# Nanobody substitutions against a HicA family toxin

Target, a type II toxin-antitoxin system HicA family toxin from Flavobacteriaceae: MGGFRPVKTKHFIKFLKANNCYKLKATSGGSHSYWKRPGLTRRITIREADKEIPPFHIKTNLETLNLRFEDLEAFIDKKK

Starting binder, a nanobody (VHH): EVQLVESGGGLVQAGGSLRLSCVASGITDGLLFMAWYRQPPGNERDWVATILPYSINYADSVKGRFTVSRDNAKNTLYLQMNSLEPEDTATYYCWDLYYGIWGQGTLVTVSS

Here is the predicted structure of the unmutated complex.
């Protein structure tokens, strides 16, 4: 798990918004939100009810959106 | 107080080049999380490029033509625009993603 740890959902979402990611319209009955980054065709799923996002989801979400963990860490650390 | 001031806009012929600057004041930890946006006449603001400590990303419409860079010693963000097209006509804004602060904009007009 080197370099990947649980991340607070609210901090991850703020990082996504700062990187011009946007939430797709909600589907009925779901507890998940779907996010995309402009120019990319793949989307990620976030369970907003969860306080933290597990490490492997952080890894896959960042890869899908072509974002780096180091930038997420820098963003969170500056916020703190 | 953080302030951002863009400059370098003007009238340029299609195929030409311009370099925009965005000078920041009130920032002591560098221009780490910055972006360029543009607003074409009569349209909404569109994302152009983002520069983060470890990555740089561009909108598809500008890839290969525009280059973002920064000089933290001068607290300045740059946008080098090459092979300009009339569709690049817009007011260009720098944006600090972390503080949520916009500059006032600089107008770029590309004539055919």
């Amino acid at each position: 798990m080197g370099g990947f740890r649980p991340v607070k959902t609210k901090h991850f979402i703020k990082f996504l918004k700062a990187n011009n990611c946007y939430k797709l319209k909600a589907t009925s009955g779901g507890s998940h939100s779907y996010w995309k980054r402009p120019g990319l065709t793949r989307r990620i799923t976030i369970r907003e009810a969860d306080k933290e996002i597990p490490p492997f989801h952080i890894k896959t979400n960042l890869e899908t959106l072509n974002l780096r963990f180091e930038d997420l860490e820098a963003f969170i650390d500056k916020k703190k | 107080e953080v302030q951002l001031v863009e400059s370098g806009g003007g009238l340029v012929q299609a195929g030409g080049s311009l370099r925009l600057s965005c000078v920041a004041s009130g920032i002591t930890d560098g221009l780490l999380f910055m972006a360029w946006y543009r607003q074409p006449p009569g349209n909404e603001r569109d994302w152009v490029a983002t520069i983060l400590p470890y990555s740089i990303n561009y909108a598809d419409s500008v890839k290969g033509r525009f280059t973002v860079s920064r000089d933290n010693a001068k607290n300045t963000l740059y946008l080098q625009m090459n092979s300009l097209e009339p569709e690049d006509t817009a007011t260009y804004y720098c944006w600090d993603l972390y503080y949520g602060i916009w500059g006032q904009g600089t107008l770029v007009t590309v004539s055919s």

The site combines the target's helical residues A18, N19, E70, D71, A74 and F75 with its loop residues N20, R37, N66 to R68 and K78 to K80. Numbering is sequential along each chain and follows no antibody scheme. All structures here are computed, and every outcome is a prediction drawn from them rather than a measurement.

Substituted residues always belong to the binder, and the residues they contact belong to the target. Each candidate is built on the best design so far, initially the starting binder, and compared with it.

Candidate 1. D29Y+Y98W. In CDR1, D29 forms a salt bridge with target K78. In CDR3, Y98 rests against F75, K78 and K79 and hydrogen bonds to the K78 backbone. The pair is predicted to be strongly deleterious, and no reliable binding mode emerges. Removing the lysine's charge partner while enlarging the ring beside it may disturb that end of the site.

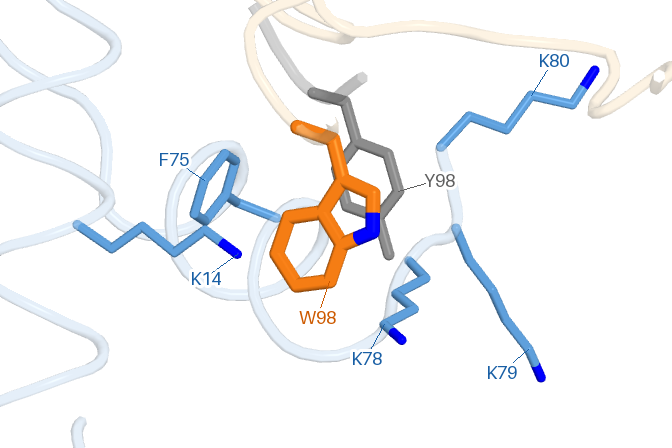
Y98W near target F75, K78 and K79, with the old side chain gray, the new one orange and target residues blue, as in all close-ups. Here and below, any dashes link polar atoms that lie close in one sampled model; some don't hold up in repeat predictions, and the text doesn't count them.

Candidate 2. P53E+L97Q. P53 in CDR2 only grazes target D71 and A74, while L97 in CDR3 lies against A18 and N19. The modelled interface deteriorates sharply, leaving the binder's placement uncertain. Glutamate may be repelled by D71, and glutamine puts a polar amide where leucine offered a hydrophobic surface.

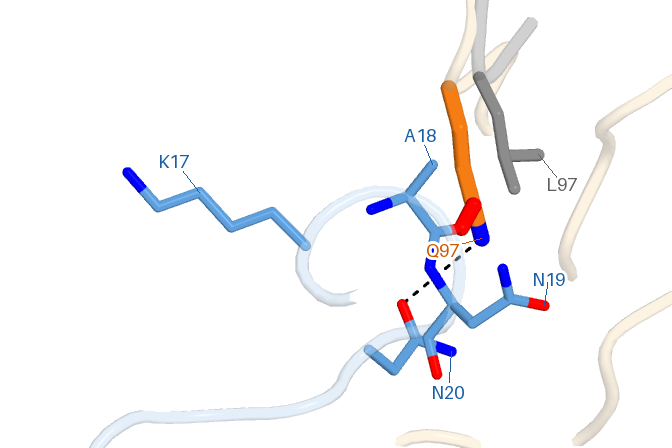
L97Q beside target A18 and N19.

Candidate 3. Y54F+Y98G. Y54 in CDR2 covers target E70 and D71, with a backbone hydrogen bond to D71, and Y98 lies across F75, K78 and K79. The predicted effect is strongly negative, with no dependable model of the complex. Losing the whole ring at 98 seems a larger disturbance than losing the hydroxyl at 54, but the pair cannot separate them.

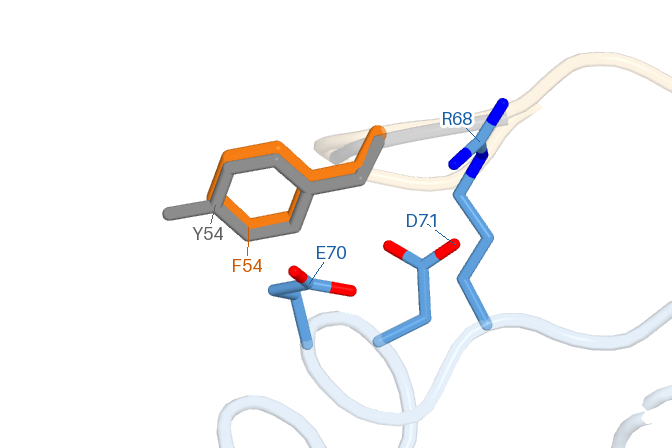
Y54F with target R68, E70 and D71.

Candidate 4. Y54K+L97M. These replace the ring over target E70 and D71 and the leucine against A18 and N19. The modelled interface deteriorates badly, and the binder finds no convincing position. Lysine looks suited to an acidic patch, but two flexible chains may fit less snugly than a flat ring and a branched leucine.

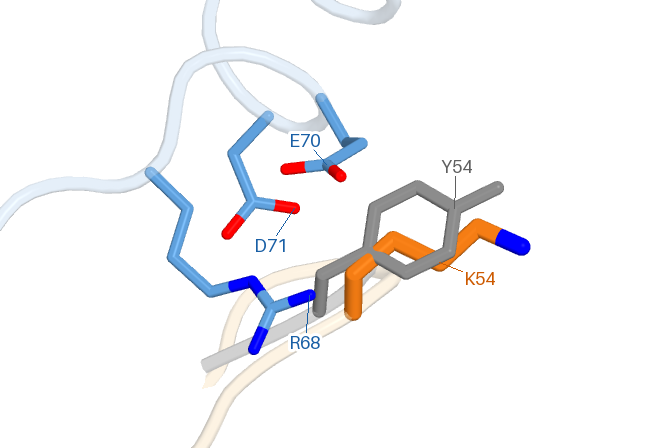
Y54K with target R68, E70 and D71.

Candidate 5. F33Y+L52R. F33 in CDR1 nestles against target A74, F75 and K78, and L52 in CDR2 leans on D71. This candidate is predicted to be highly deleterious and cannot be placed reliably. An added hydroxyl and a long, charged arginine may be hard to bury between the proteins, even with D71 nearby.

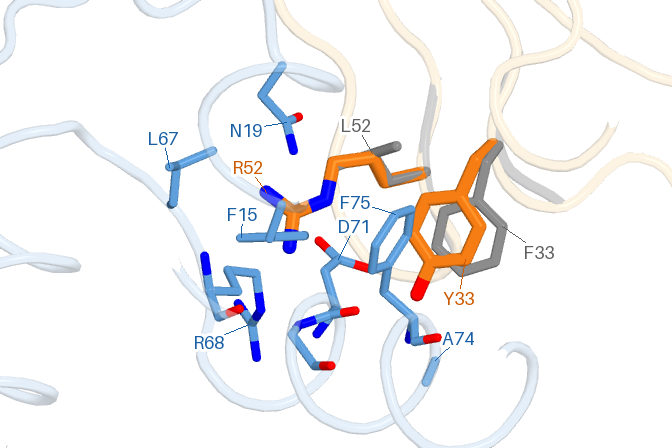
F33Y+L52R in superposed models, near target D71, A74 and F75.

Candidate 6. F33G+S55A. F33 contacts target A74, F75 and K78. S55 in CDR2 touches R68 and hydrogen bonds to D71 through both backbone and side chain. The predicted effect is negative. G33 has no persistent contact, and A55 keeps only the backbone bond. Binder Y54 now meets target R68, and binder N57 bonds to target N66, but these gains apparently do not offset the lost ring and hydroxyl.

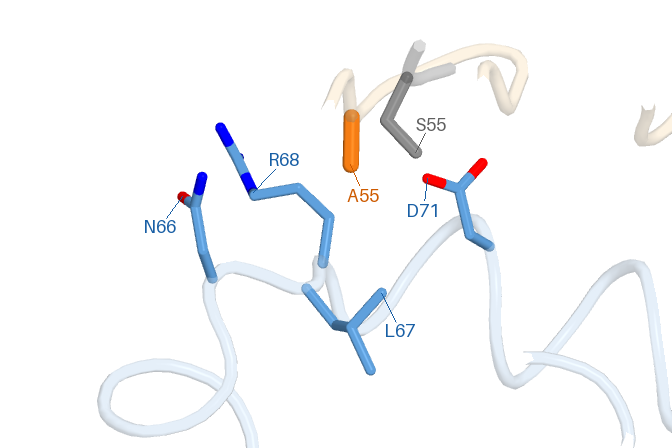
S55A among target N66, L67, R68 and D71.

Candidate 7. F33W+Y98P. Both original rings lie against target F75 and K78. The modelled interface deteriorates severely, and no trustworthy arrangement remains. Tryptophan may crowd position 33, while proline removes the aromatic surface at 98 and restricts the CDR3 backbone.

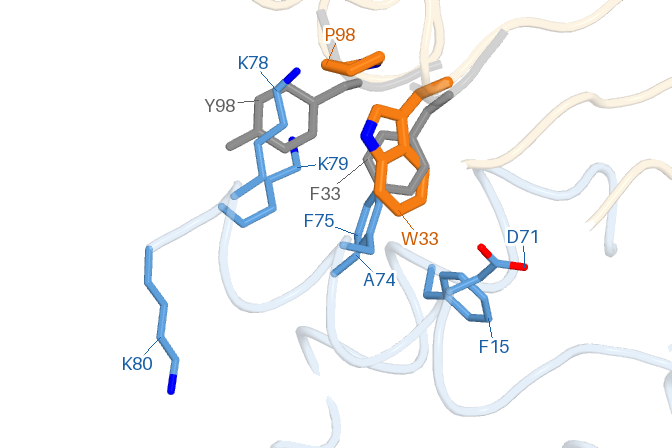
F33W+Y98P around target A74, F75 and K78.

Candidate 8. Y54D+N57F. Y54 covers target E70 and D71, and N57 in CDR2 touches and hydrogen bonds to target R37. The substitutions are predicted to be strongly deleterious, with the docking left unresolved. Aspartate beside two target carboxylates is a plausible cause, although the bulk of phenylalanine may also matter.

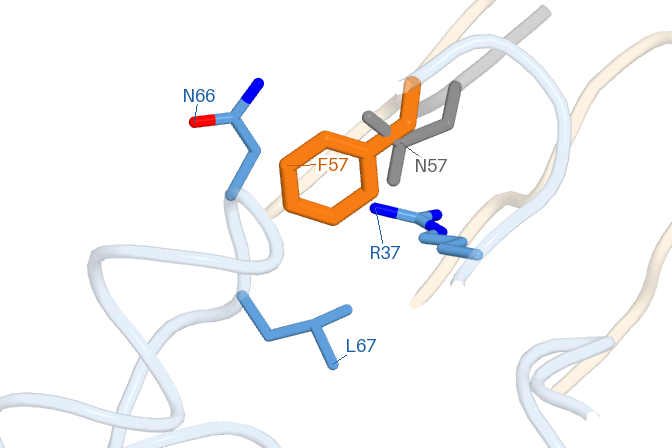
N57F near target R37, N66 and L67.

Candidate 9. F33W+S55G. F33 sits against target A74, F75 and K78, and S55 engages R68 and D71. The predicted effect is heavily negative, with no credible binding mode. Both candidates carrying W33 fare this way, which suggests limited room there, though glycine may also loosen CDR2.

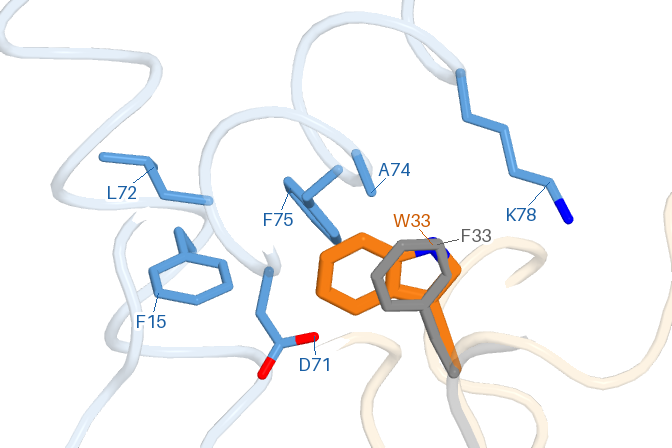
F33W in superposed models, near target A74, F75 and K78.

Candidate 10. D29Y+G30D. D29 holds the salt bridge to target K78, and its CDR1 neighbor G30 has no lasting contact. The modelled interface improves, and this becomes the best design so far. D30 takes over the salt bridge, while Y29 makes no consistent contact. The carboxylate may reach K78 more comfortably from position 30. D29Y also appeared in candidate 1, so it is evidently tolerable in at least this setting, where another acid is supplied.

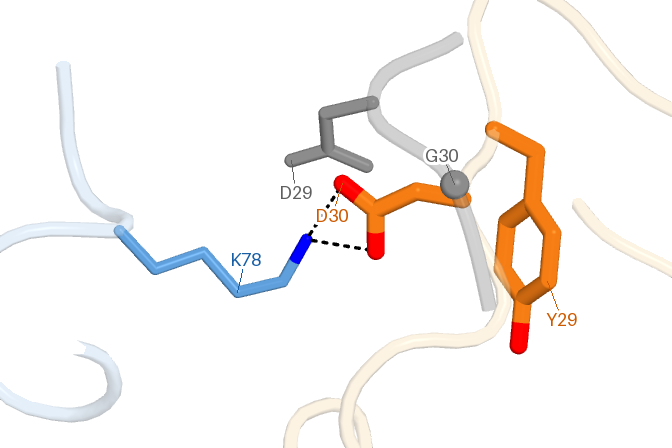
D29Y+G30D in superposed models, with target K78.

Candidate 11. P53A+G100E. On the design now carrying Y29 and D30, P53 brushes target D71 and A74, and G100 in CDR3 has no regular contact. The pair is predicted to be deleterious. A53 gains a backbone hydrogen bond to D71, binder Y54 gains one to target R68, and E100 just reaches K14. These contacts do not explain the decline; proline and glycine may help shape their loops.

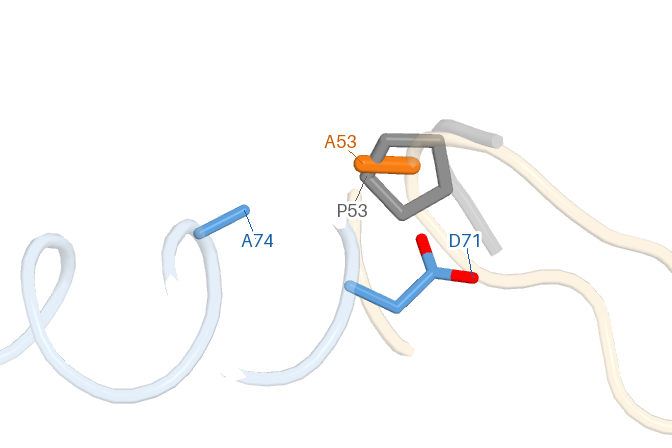
P53A beside target D71 and A74.

Candidate 12. Y98W+Y99E. Y98 lies against target F75 and K78, and in this design its CDR3 neighbor Y99 also rests on K78. The modelled interface deteriorates greatly. W98 retains the contacts with F75 and K78 and adds a backbone hydrogen bond to K79. However, E99 does not engage the target, and the salt bridge from binder D30 disappears. K78 seems better served by a ring along its side chain and a well-placed acid than by extra negative charge nearby.

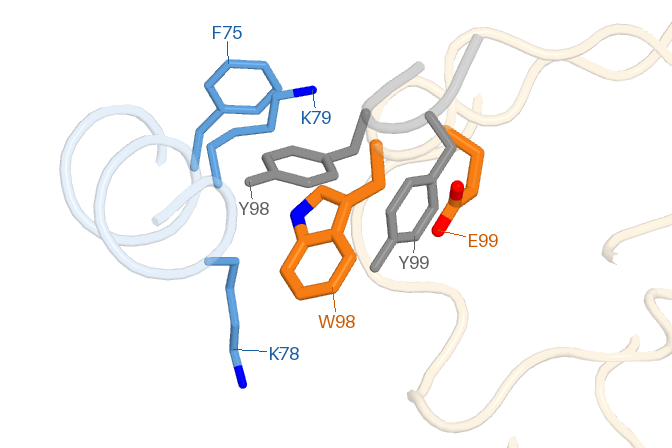
Y98W+Y99E with target F75, K78 and K79.

Candidate 13. P53A+Y98W. P53 lightly touches target D71 and A74, and Y98 contacts F75 and K78. The predicted effect is strongly negative, and the binder's position becomes unreliable. P53A did less harm in candidate 11, which casts suspicion on tryptophan without isolating it.

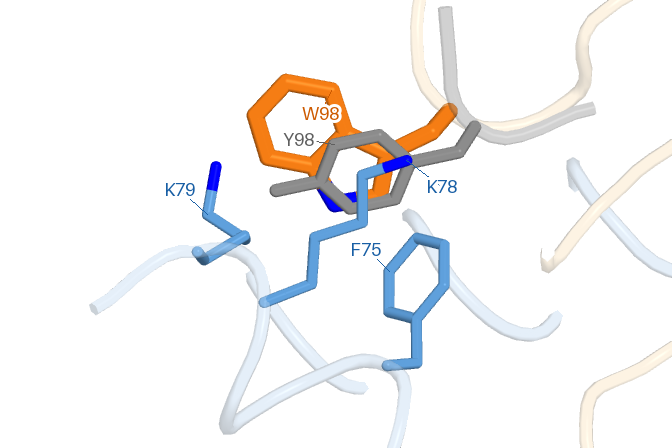
Y98W against target F75, K78 and K79.

Candidate 14. D30Q+L52H. D30 pairs with target K78, and L52 leans on D71. This combination is predicted to be severely deleterious, yielding no well-defined complex. Neutral glutamine cannot form the salt bridge, and histidine's polar ring may fit poorly in the leucine's space.

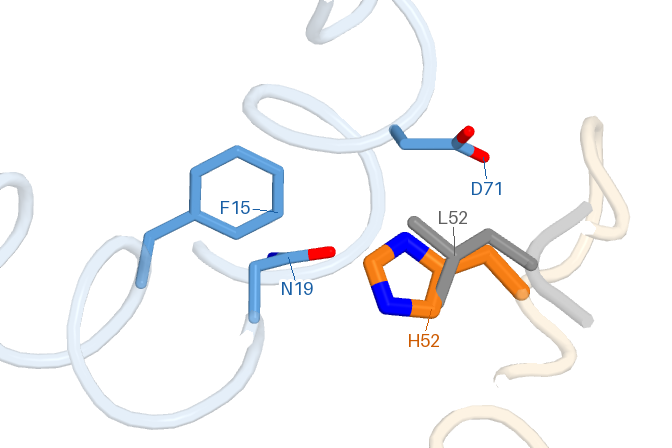
L52H near target F15, N19 and D71.

Candidate 15. T28D+D30G. T28 in CDR1 makes no sustained contact, while D30 bridges to target K78. The modelled interface deteriorates. Neither D28 nor G30 engages the target, and binder Y99 loses its contact with K78. The acid's exact position appears to matter, since aspartate at 28 does not take over the bridge.

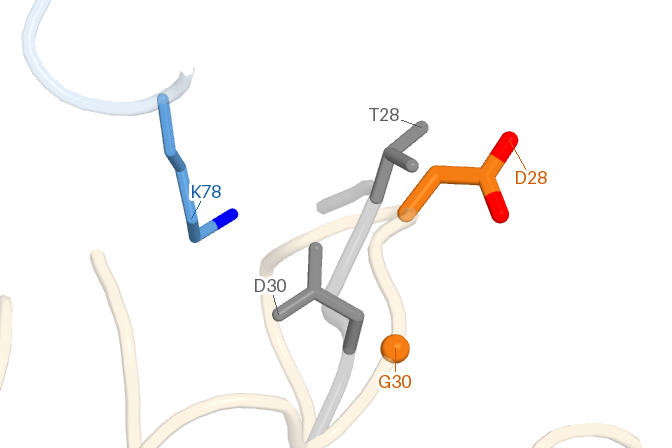
T28D+D30G with target K78.

Candidate 16. P53H+Y54R. P53 skims target D71 and A74, and Y54 lies over E70 and D71. The predicted effect is sharply negative, with no secure placement of the binder. As in candidate 4, a positive charge facing the acidic patch brings no evident benefit. Losing the tyrosine ring or the proline's constraint could be responsible.

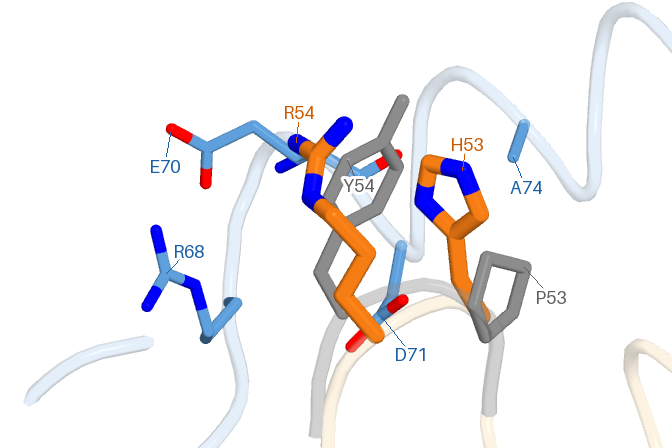
P53H+Y54R in superposed models, near target R68, E70, D71 and A74.

Candidate 17. S55N+N57L. S55 touches target R68 and bonds to D71 through backbone and side chain, while N57 hydrogen bonds to target R37. The pair is predicted to be beneficial and becomes the best design so far. N55 keeps the R68 contact and the backbone bond to D71, and trades the side-chain bond to D71 for one to the N66 backbone. L57 only brushes R37, N66 and L67, and binder Y54 gains a backbone bond to target R68. The longer amide may seat CDR2 more closely along this target loop, though neither substitution can be credited alone.

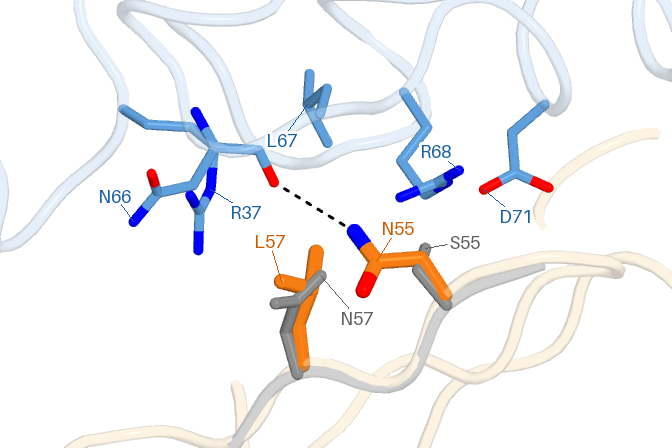
S55N+N57L among target R37, N66, L67, R68 and D71.

Candidate 18. L97P+Y98W. On the design now also carrying N55 and L57, L97 contacts target A18 and F75. Y98 lies against F75 and K78 and bonds to the K78 backbone. The modelled interface deteriorates markedly, and no reliable complex is obtained. Proline may distort CDR3 and shrink its hydrophobic surface. Every candidate with W98 fares much worse, although each has a second substitution.

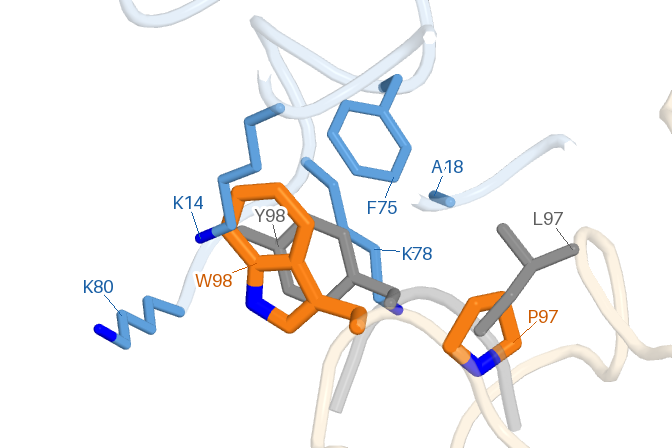
L97P+Y98W in superposed models, near target A18, F75 and K78.

The best design overall is candidate 17, carrying D29Y+G30D+S55N+N57L. It is predicted to be far better than the starting binder, with moderate confidence in the modelled interface.

Final sequence: EVQLVESGGGLVQAGGSLRLSCVASGITYDLLFMAWYRQPPGNERDWVATILPYNILYADSVKGRFTVSRDNAKNTLYLQMNSLEPEDTATYYCWDLYYGIWGQGTLVTVSS

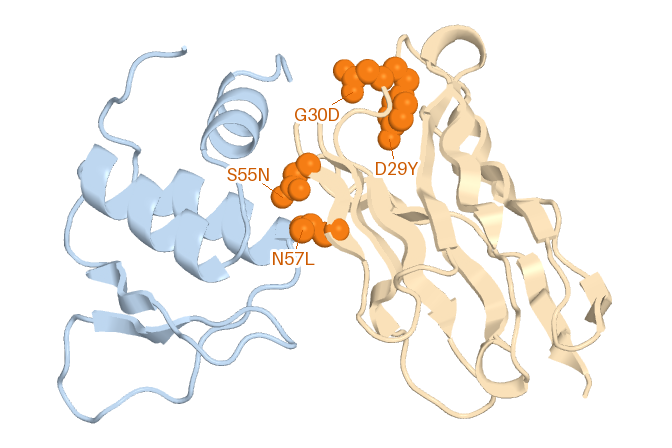
The whole final complex, with the target pale blue, the binder pale orange and side chains that differ from the start as orange spheres.

The predictions favor a binder that covers target A18, A74 and F75 with hydrophobic side chains and surrounds K78. Binder F33, W95, L97 and Y98 supply that cover, with F33, Y98 and Y99 lying along the lysine. An acid completes the arrangement, and aspartate at 30, alongside Y29, is preferred to the designs with it at 29 or 28.

Along target N66 to D71, the models favor leucine at binder position 52, proline at 53, tyrosine at 54 and asparagine at 55, accompanied by leucine at 57. Close fit and hydrogen bonds involving the backbone seem to matter more here than opposite charges, and the original bond to target R37 appears dispensable.

The predictions disfavor leaving K78 without an acidic partner, enlarging or removing the rings at 33 and 98, replacing L97, and placing charges of either sign at the CDR2 positions facing E70 and D71. Because all substitutions come in pairs, these single-position preferences remain inferences.